# A minibinder against a phage DUF669 protein, mutation by mutation

The target is a DUF669 domain-containing protein from an unclassified member of the Caudoviricetes, the tailed phages; the sequence shown may be one domain of it.

Target sequence: MNMDGYSMNNFMTFDKEAAQKAGGGDFVNESGCYVGEIQAKAITAGSGSKGVEFSMKTNEGLSANYINIYFEKANGDRINGGYNHLQSIMGLLQIGQLAMPVDDGQGNYWIKEFCGKQIGLALQKRLYTKSDSSDGYDFQLRAIFDGKTLQTYKEKTNGEPAKKIPMLDETMKDIDERNQGNSQGNYNSQPSGDNFDF

Starting minibinder: MRLLDIYQVDFEDGSFIEVSVYENPSDGTYHYEARGEDGDYYSVTVSSTSASEEAIEEAAEKGLEKIEEEKRMLEEYARRR

All the structures, contacts and binding outcomes below were computed; none was measured in the lab.

## 1. Arg35Leu/Tyr42Val

This double mutant, Arg35Leu/Tyr42Val, is predicted to bind about as well as the reference, which here is the starting design, so the reference stays as it is. Both positions are on strands of the binder. Arg35 lies against the target's Gly81, and Leu35 does the same. Tyr42 rests on the target's Arg142, whereas the smaller Val42 only grazes Arg142 and Gln140. The pose also shifts, and the binder's Asn24 gains a hydrogen bond to the backbone of the target's Thr129. That gain may offset the thinner contact at position 42, but the two mutations can't be separated here.

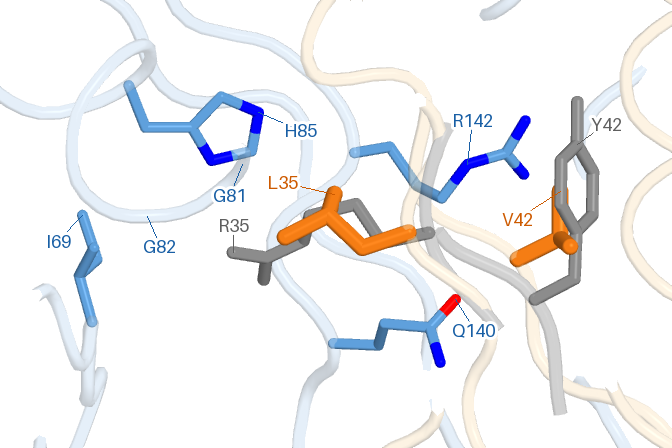
Close-up of Arg35Leu/Tyr42Val, with the old side chains in gray, the new ones in orange and target residues in blue, including Gly81, Gln140 and Arg142. The close-ups each come from a single predicted structure, whose polar contacts are dashed; the text counts only contacts that most of the models share.

## 2. Ser26Ile/Tyr77Trp

With Ser26Ile in a loop and Tyr77Trp on the helix, the mutant is predicted to bind no better and no worse than the reference, which is kept. Tyr77 sits on the target's Pro166, Met167 and Glu170. Trp77 holds all three, reaches Lys163 as well, and adds a hydrogen bond to Glu170. Ile26 only brushes the target's Ser131, where Ser26 had no lasting contact. One large aromatic seems able to stand in for another at position 77, though the extra contacts bring no predicted gain.

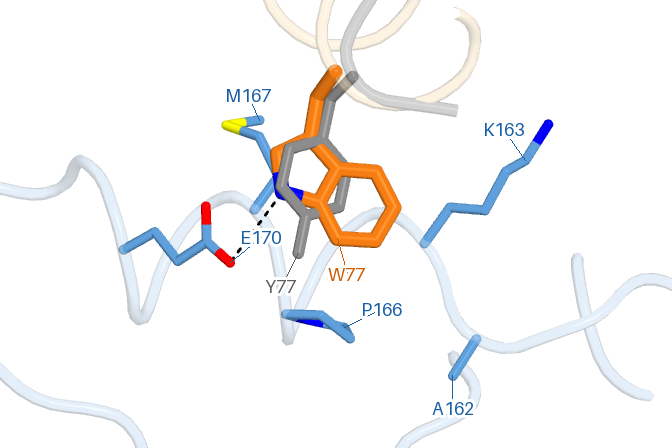
Close-up of Tyr77Trp, with the target's Lys163, Pro166, Met167 and Glu170.

## 3. Ser47Ile/Ser52Thr

Ser47Ile and Ser52Thr both fall in loops, and the mutant carrying them is a better predicted binder than the reference. It becomes the new reference. Ser47 has no lasting contact with the target, while Ile47 packs against the target's Glu177 and Gln180. Position 52 touches nothing steadily before or after. The pose shifts too, bringing the binder's Met1 onto the target's Arg126 and Tyr128, and Ser26 onto Lys130. The likeliest reason for the gain is the larger side chain at 47 covering surface that serine left bare, but the shift and Thr52 came along with it.

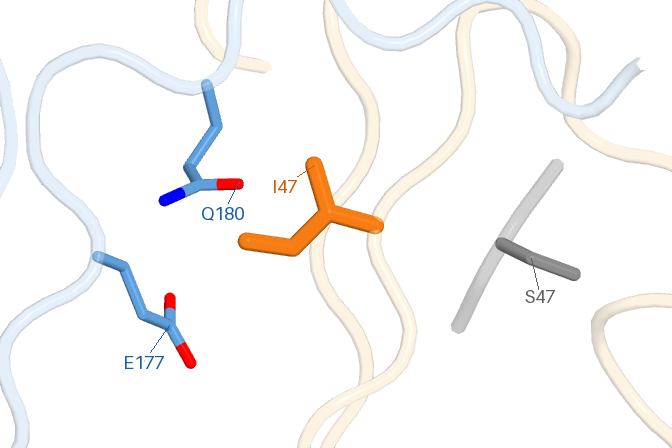
Close-up of Ser47Ile, with the old binder laid onto the new pose and the target's Glu177 and Gln180 drawn.

## 4. Met1Val/Asp40His

Met1Val/Asp40His is predicted to bind much more weakly, and the reference is unchanged. In the reference, Met1 packs on the target's Arg126 and Tyr128 and its backbone hydrogen-bonds to Tyr128; Val1 is left grazing Asp197. Asp40, on a strand, forms a salt bridge with the target's Lys164. His40 instead packs on Arg142, Ala143 and Lys164 and hydrogen-bonds to the backbone of Arg142. Ile47 also loses Glu177 as the pose shifts. Losing a negative charge beside Lys164 is a plausible part of the cost, as is losing Met1's contacts, and the trial doesn't divide the blame.

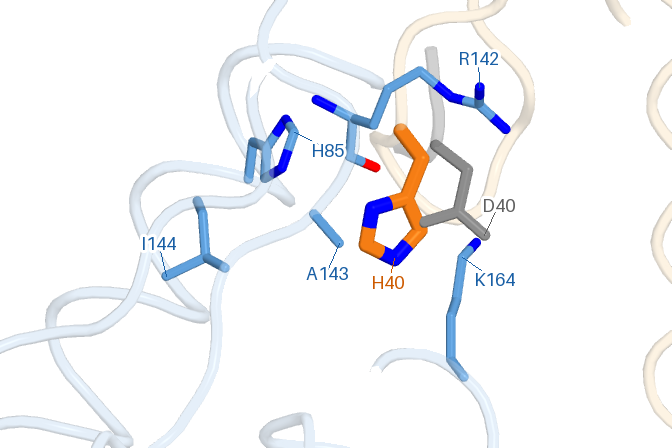
Close-up of Asp40His, with the target's His85, Arg142, Ala143 and Lys164 among the residues drawn.

## 5. Met1His/Ile47Phe

Combining Met1His with Ile47Phe gives a poorer predicted binder, so the reference carries on. His1 has no lasting contact, so the packing on the target's Arg126 and Tyr128 goes, along with the backbone hydrogen bond to Tyr128. Phe47 only skims the target's Gln184, having left Glu177 and Gln180. Elsewhere, the binder's Glu33 loses its salt bridge with Arg126. Phenylalanine is bigger than isoleucine, yet it makes less contact here, which suggests that size alone isn't what position 47 needs.

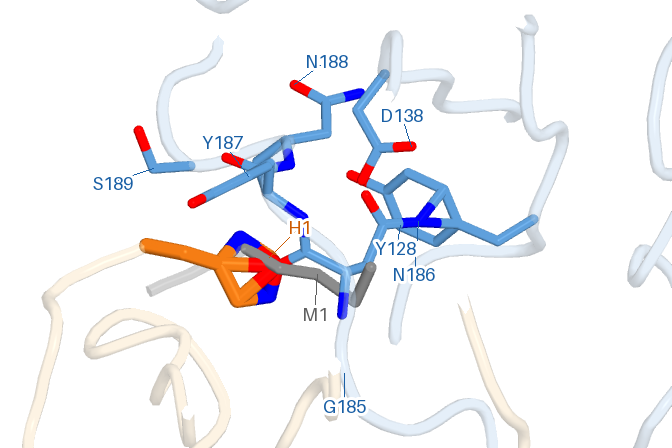
Close-up of Met1His, with Tyr128, Asp138 and the stretch from Gly185 to Ser189 of the target.

## 6. Tyr77Asp

The single mutation Tyr77Asp is predicted to make the binder bind more weakly, and it is not kept. Tyr77 packs on the target's Pro166 and Met167; Asp77 has no lasting contact with either. Ser26 also comes away from Lys130 as the pose shifts. A short, charged side chain is probably a poor replacement for an aromatic ring over a proline and a methionine.

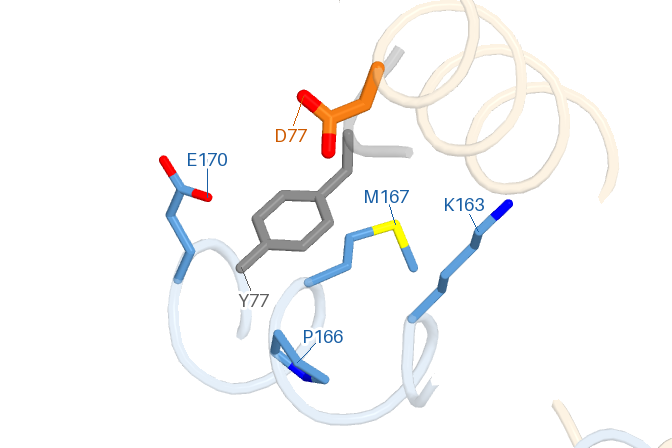
Close-up of Tyr77Asp, with the target's Lys163, Pro166, Met167 and Glu170.

## 7. Arg35Tyr

Arg35Tyr leaves predicted binding essentially level with the reference, which stays. The new tyrosine packs on the target's Gly81 just as the arginine did. Around it, the binder's Glu18 gains a hydrogen bond to Asn80, Tyr41 touches His85 and Met73 reaches Met167, while Ser43 loses Ile175. With Gly81 offering no side chain to grip, it makes sense that the residue facing it matters little.

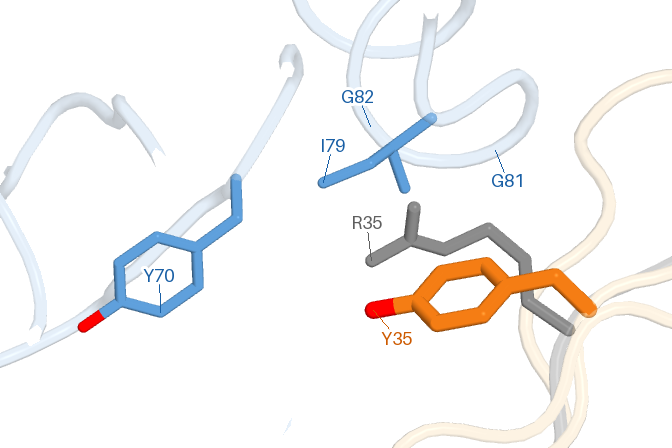
Close-up of Arg35Tyr, with the target's Tyr70, Ile79, Gly81 and Gly82.

## 8. Glu33Asp/Ser43Ala

Glu33Asp/Ser43Ala, a pair on neighboring strands, is predicted to bind more tightly and becomes the new reference. Asp33 keeps the salt bridge with the target's Arg126 but gives up the hydrogen bond to Gln140 and the packing on both residues. Ala43 still packs on the target's Ile175, though its backbone no longer hydrogen-bonds to Gln140. On balance contacts are lost, so they don't account for the improvement. A nonpolar alanine may suit Ile175 better than serine does, but that is only a guess.

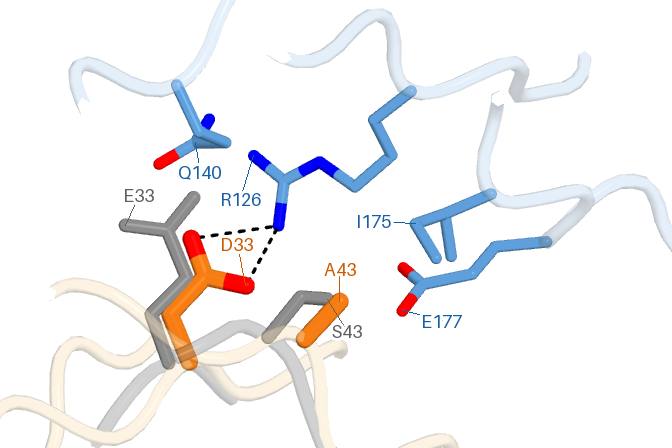
Close-up of Glu33Asp/Ser43Ala, with the target's Arg126, Gln140, Ile175 and Glu177.

## 9. Asn24His/Glu70Thr

For Asn24His/Glu70Thr, predicted binding is far weaker than the reference's, and the reference remains. His24 keeps the hydrogen bond that Asn24 made to the backbone of the target's Thr129. The big change is on the helix: Glu70 forms salt bridges with the target's Arg142 and Lys164 and packs on Met167, while Thr70 barely reaches Arg142 and Met167. Taking a negative charge away from two positive ones is the likelier cause, although His24 can't be cleared.

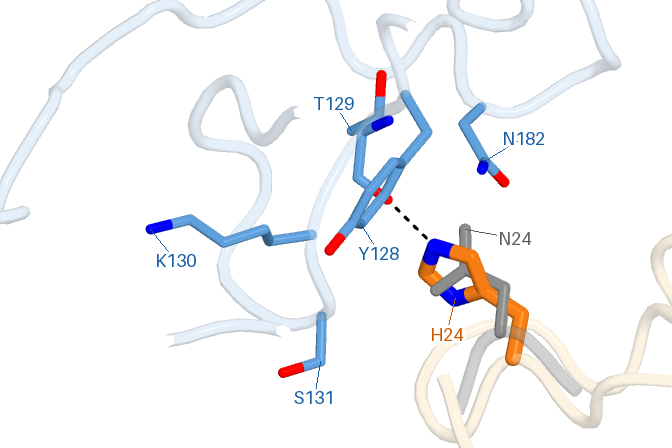
Close-up of Asn24His, with the target's Tyr128, Thr129, Lys130, Ser131 and Asn182.

## 10. Tyr41Asp/Tyr77Lys

The Tyr41Asp/Tyr77Lys mutant is a much poorer predicted binder, and the reference stands. Asp41 keeps a backbone hydrogen bond to the target's Arg142 and gains backbone pairing and packing with Leu141, but loses Tyr41's packing on Gln140. Lys77 swaps the packing on Pro166, Met167 and Glu170 for a salt bridge with Glu170, and the binder's Arg80 loses its own salt bridge to that same residue. Since Tyr77Asp alone also weakens predicted binding, losing the aromatic at 77 probably contributes; the share due to Asp41 is unknown.

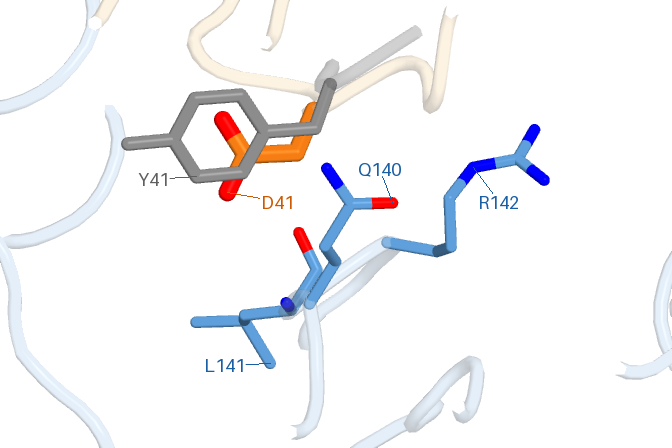
Close-up of Tyr41Asp, with the target's Gln140, Leu141 and Arg142.

## 11. Tyr41Met/Tyr42Arg

Changing two adjacent tyrosines, Tyr41Met/Tyr42Arg, is predicted to weaken binding greatly, so neither mutation is carried forward. Met41 pairs with the target's Leu141 through the backbone but loses both the packing on Gln140 and the backbone hydrogen bond to Arg142. Arg42 ends up near the target's Arg142 and Lys164, all three positively charged. The binder's Glu70 also loses its salt bridge with Lys164, and Arg80 loses Glu170. Charge repulsion around Arg42 is a reasonable suspect, with Met41 as a possible accomplice.

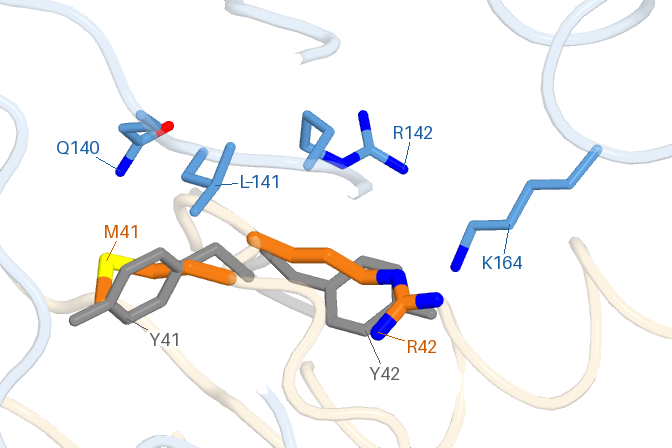
Close-up of Tyr41Met/Tyr42Arg, with the target's Gln140, Leu141, Arg142 and Lys164.

## 12. Tyr42Trp/Leu74Gln

Tyr42Trp/Leu74Gln is predicted to bind more weakly than the reference, which is retained. Trp42 packs on the target's Arg142, which Tyr42 only grazes in this reference. On the helix, Leu74 covers the target's Lys163, Lys164 and Met167, and Gln74 keeps only Met167. Glu70 loses its salt bridge with Lys164 as well. Trading a nonpolar side chain for a polar one beside Met167 may explain the drop, but Trp42 was changed at the same time.

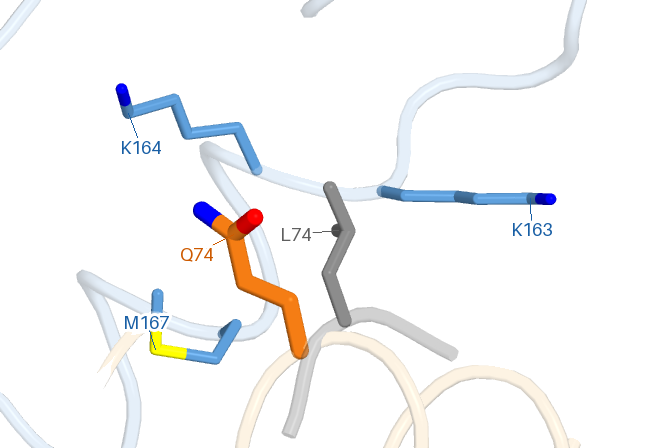
Close-up of Leu74Gln, with the target's Lys163, Lys164 and Met167.

## 13. Ile6Leu/Ala43Arg

The outcome for Ile6Leu/Ala43Arg is a large predicted loss of binding, and the reference doesn't change. Leu6 keeps its backbone hydrogen bond to the target's Lys73 and its packing on Ile79, but lets go of Tyr70. Arg43 still packs on Ile175, as Ala43 did. These modest differences don't explain so large a drop. A long, charged arginine where a small alanine sat may be hard to accommodate, but the contacts don't show it.

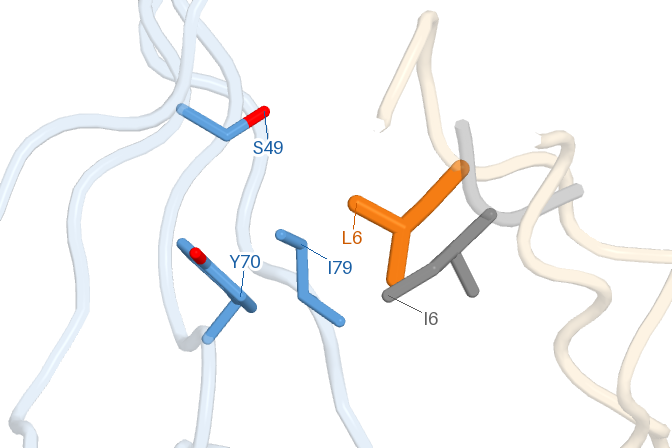
Close-up of Ile6Leu, with the target's Ser49, Tyr70 and Ile79.

## 14. Ile6Val/Glu70Lys

Ile6Val/Glu70Lys is also predicted to bind far more weakly, and the reference is kept. Val6 behaves like Leu6, holding Lys73 and Ile79 but not Tyr70. At position 70 the charge is reversed: both salt bridges are lost, and Lys70 lies near the target's Arg142 while packing on Asp197 and Phe198 and hydrogen-bonding to the backbone of Phe198. The pose shifts, and the backbone hydrogen bonds from Glu37 to Asn84 and from Tyr41 to Arg142 disappear. Placing like charges together is the probable main fault, though Val6 may add to it.

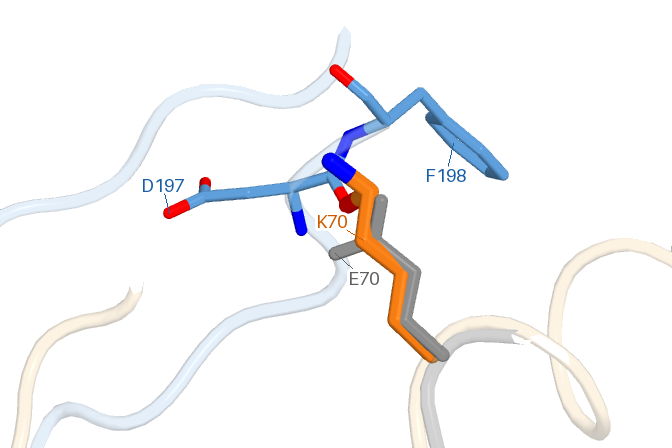
Close-up of Glu70Lys, with the old binder laid onto the new pose and the target's Asp197 and Phe198 drawn.

## 15. Phe16Leu

Phe16Leu makes no real difference to predicted binding, and the reference stays put. Phe16, on a strand, packs on the target's Asn80; Leu16 scarcely meets it. Ser26 regains Lys130 elsewhere. An aromatic against a lone polar asparagine was probably contributing little.

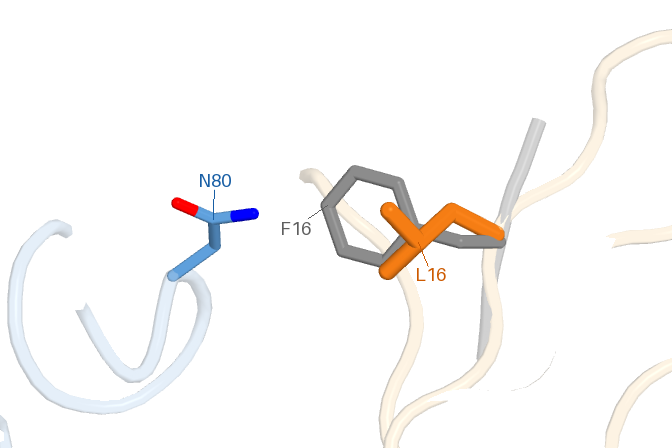
Close-up of Phe16Leu, with the target's Asn80.

## 16. Asp27Gly/Arg35Trp

Asp27Gly/Arg35Trp comes out level with the reference in predicted binding, so nothing is carried forward. Gly27 loses the hydrogen bond that Asp27 made to the target's Asn179. Trp35 packs on the target's Gly81 and His85, where Arg35 has no lasting contact in this reference, and Glu18 gains a hydrogen bond to Asn80. The gains and the loss may cancel, or neither may matter much.

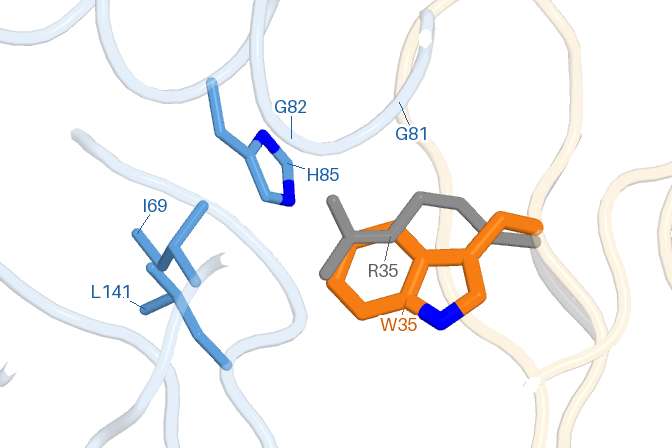
Close-up of Arg35Trp, with the target's Ile69, Gly81, Gly82, His85 and Leu141.

## 17. Tyr41Gln

Tyr41Gln, a single mutation, is predicted to bind more tightly, and it becomes the new reference. Gln41 keeps the packing on the target's Gln140 and adds Leu141, pairing with it backbone to backbone and also hydrogen-bonding to its backbone through the side chain. The backbone hydrogen bond to Arg142 is lost. Nearby, Tyr32 gains a backbone hydrogen bond to Arg126, while Asp33 gives up its salt bridge with Arg126 and packs on Gln140. A neutral, polar side chain that can hydrogen-bond to exposed backbone is a likely reason for the gain.

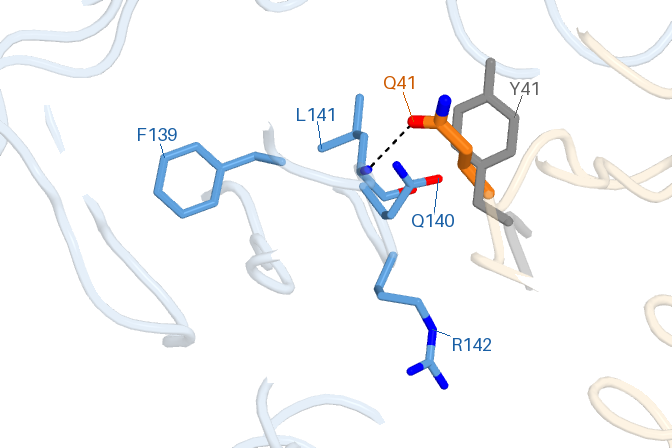
Close-up of Tyr41Gln, with the target's Phe139, Gln140, Leu141 and Arg142.

## 18. Glu18Asn/Asp33Phe

The Glu18Asn/Asp33Phe mutant is a poorer predicted binder, and the reference holds. Glu18 packs on the target's Ile79 and hydrogen-bonds to the backbone of Asn80 and Gly81; the shorter Asn18 keeps only Gly81. Phe33 packs on Arg126 and Gln140. The pose shifts, and Met1 loses Tyr128 while Asn24 loses its hydrogen bond to the backbone of Thr129. Phe33 gains contact yet gives up a negative charge near Arg126, so either mutation could be responsible.

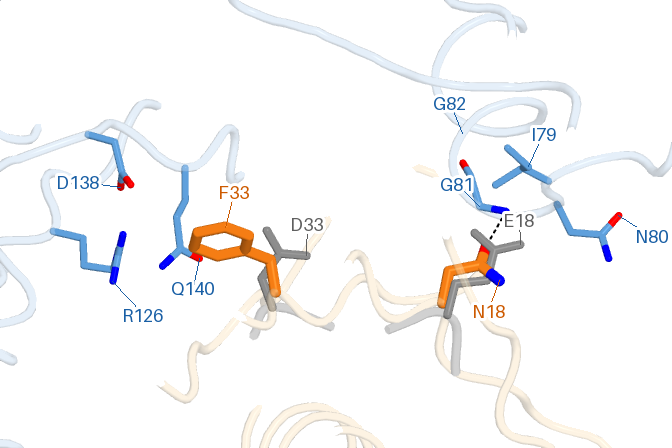
Close-up of Glu18Asn/Asp33Phe, with the target's Ile79, Asn80, Gly81, Arg126 and Gln140 among the residues drawn.

## The final design

The best design is the mutant from trial 17, which carries Glu33Asp, Tyr41Gln, Ser43Ala, Ser47Ile and Ser52Thr. It is predicted to bind far more tightly than the starting design.

Final minibinder: MRLLDIYQVDFEDGSFIEVSVYENPSDGTYHYDARGEDGDQYAVTVISTSATEEAIEEAAEKGLEKIEEEKRMLEEYARRR

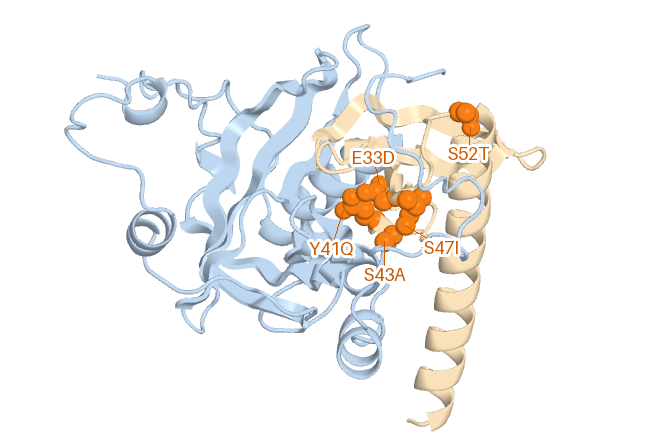
The whole final complex, with the target in pale blue, the binder in pale orange and the side chains that differ from the start as orange spheres.

## What this target wants from a binder

The predictions favor a negative charge facing the target's Arg142 and Lys164. Glu70 and Asp40 supply it, and every mutant that replaces either one is far weaker, though always with a second mutation present. Arginine at 42 looks risky for the same reason.

On the helix, position 77 favors a large aromatic over Pro166 and Met167: tryptophan is tolerated, while aspartate alone weakens predicted binding. Leu74 is best left nonpolar, with less certainty.

On the strand facing Gln140 and Leu141, glutamine at 41 has the clearest support, because it was tested alone. Position 43 seems to favor something small, and Ile6 is best kept; both rest on paired mutations. So does Asp33, where phenylalanine appears in a weaker pair.

In the loops, isoleucine at 47 looks favorable beside Glu177, and phenylalanine does not. Met1 is worth keeping near Tyr128, since both mutants that lose it are weaker.

Positions 35 and 16 tolerate change, which makes them poor places to look for large gains but reasonable ones to adjust for other purposes.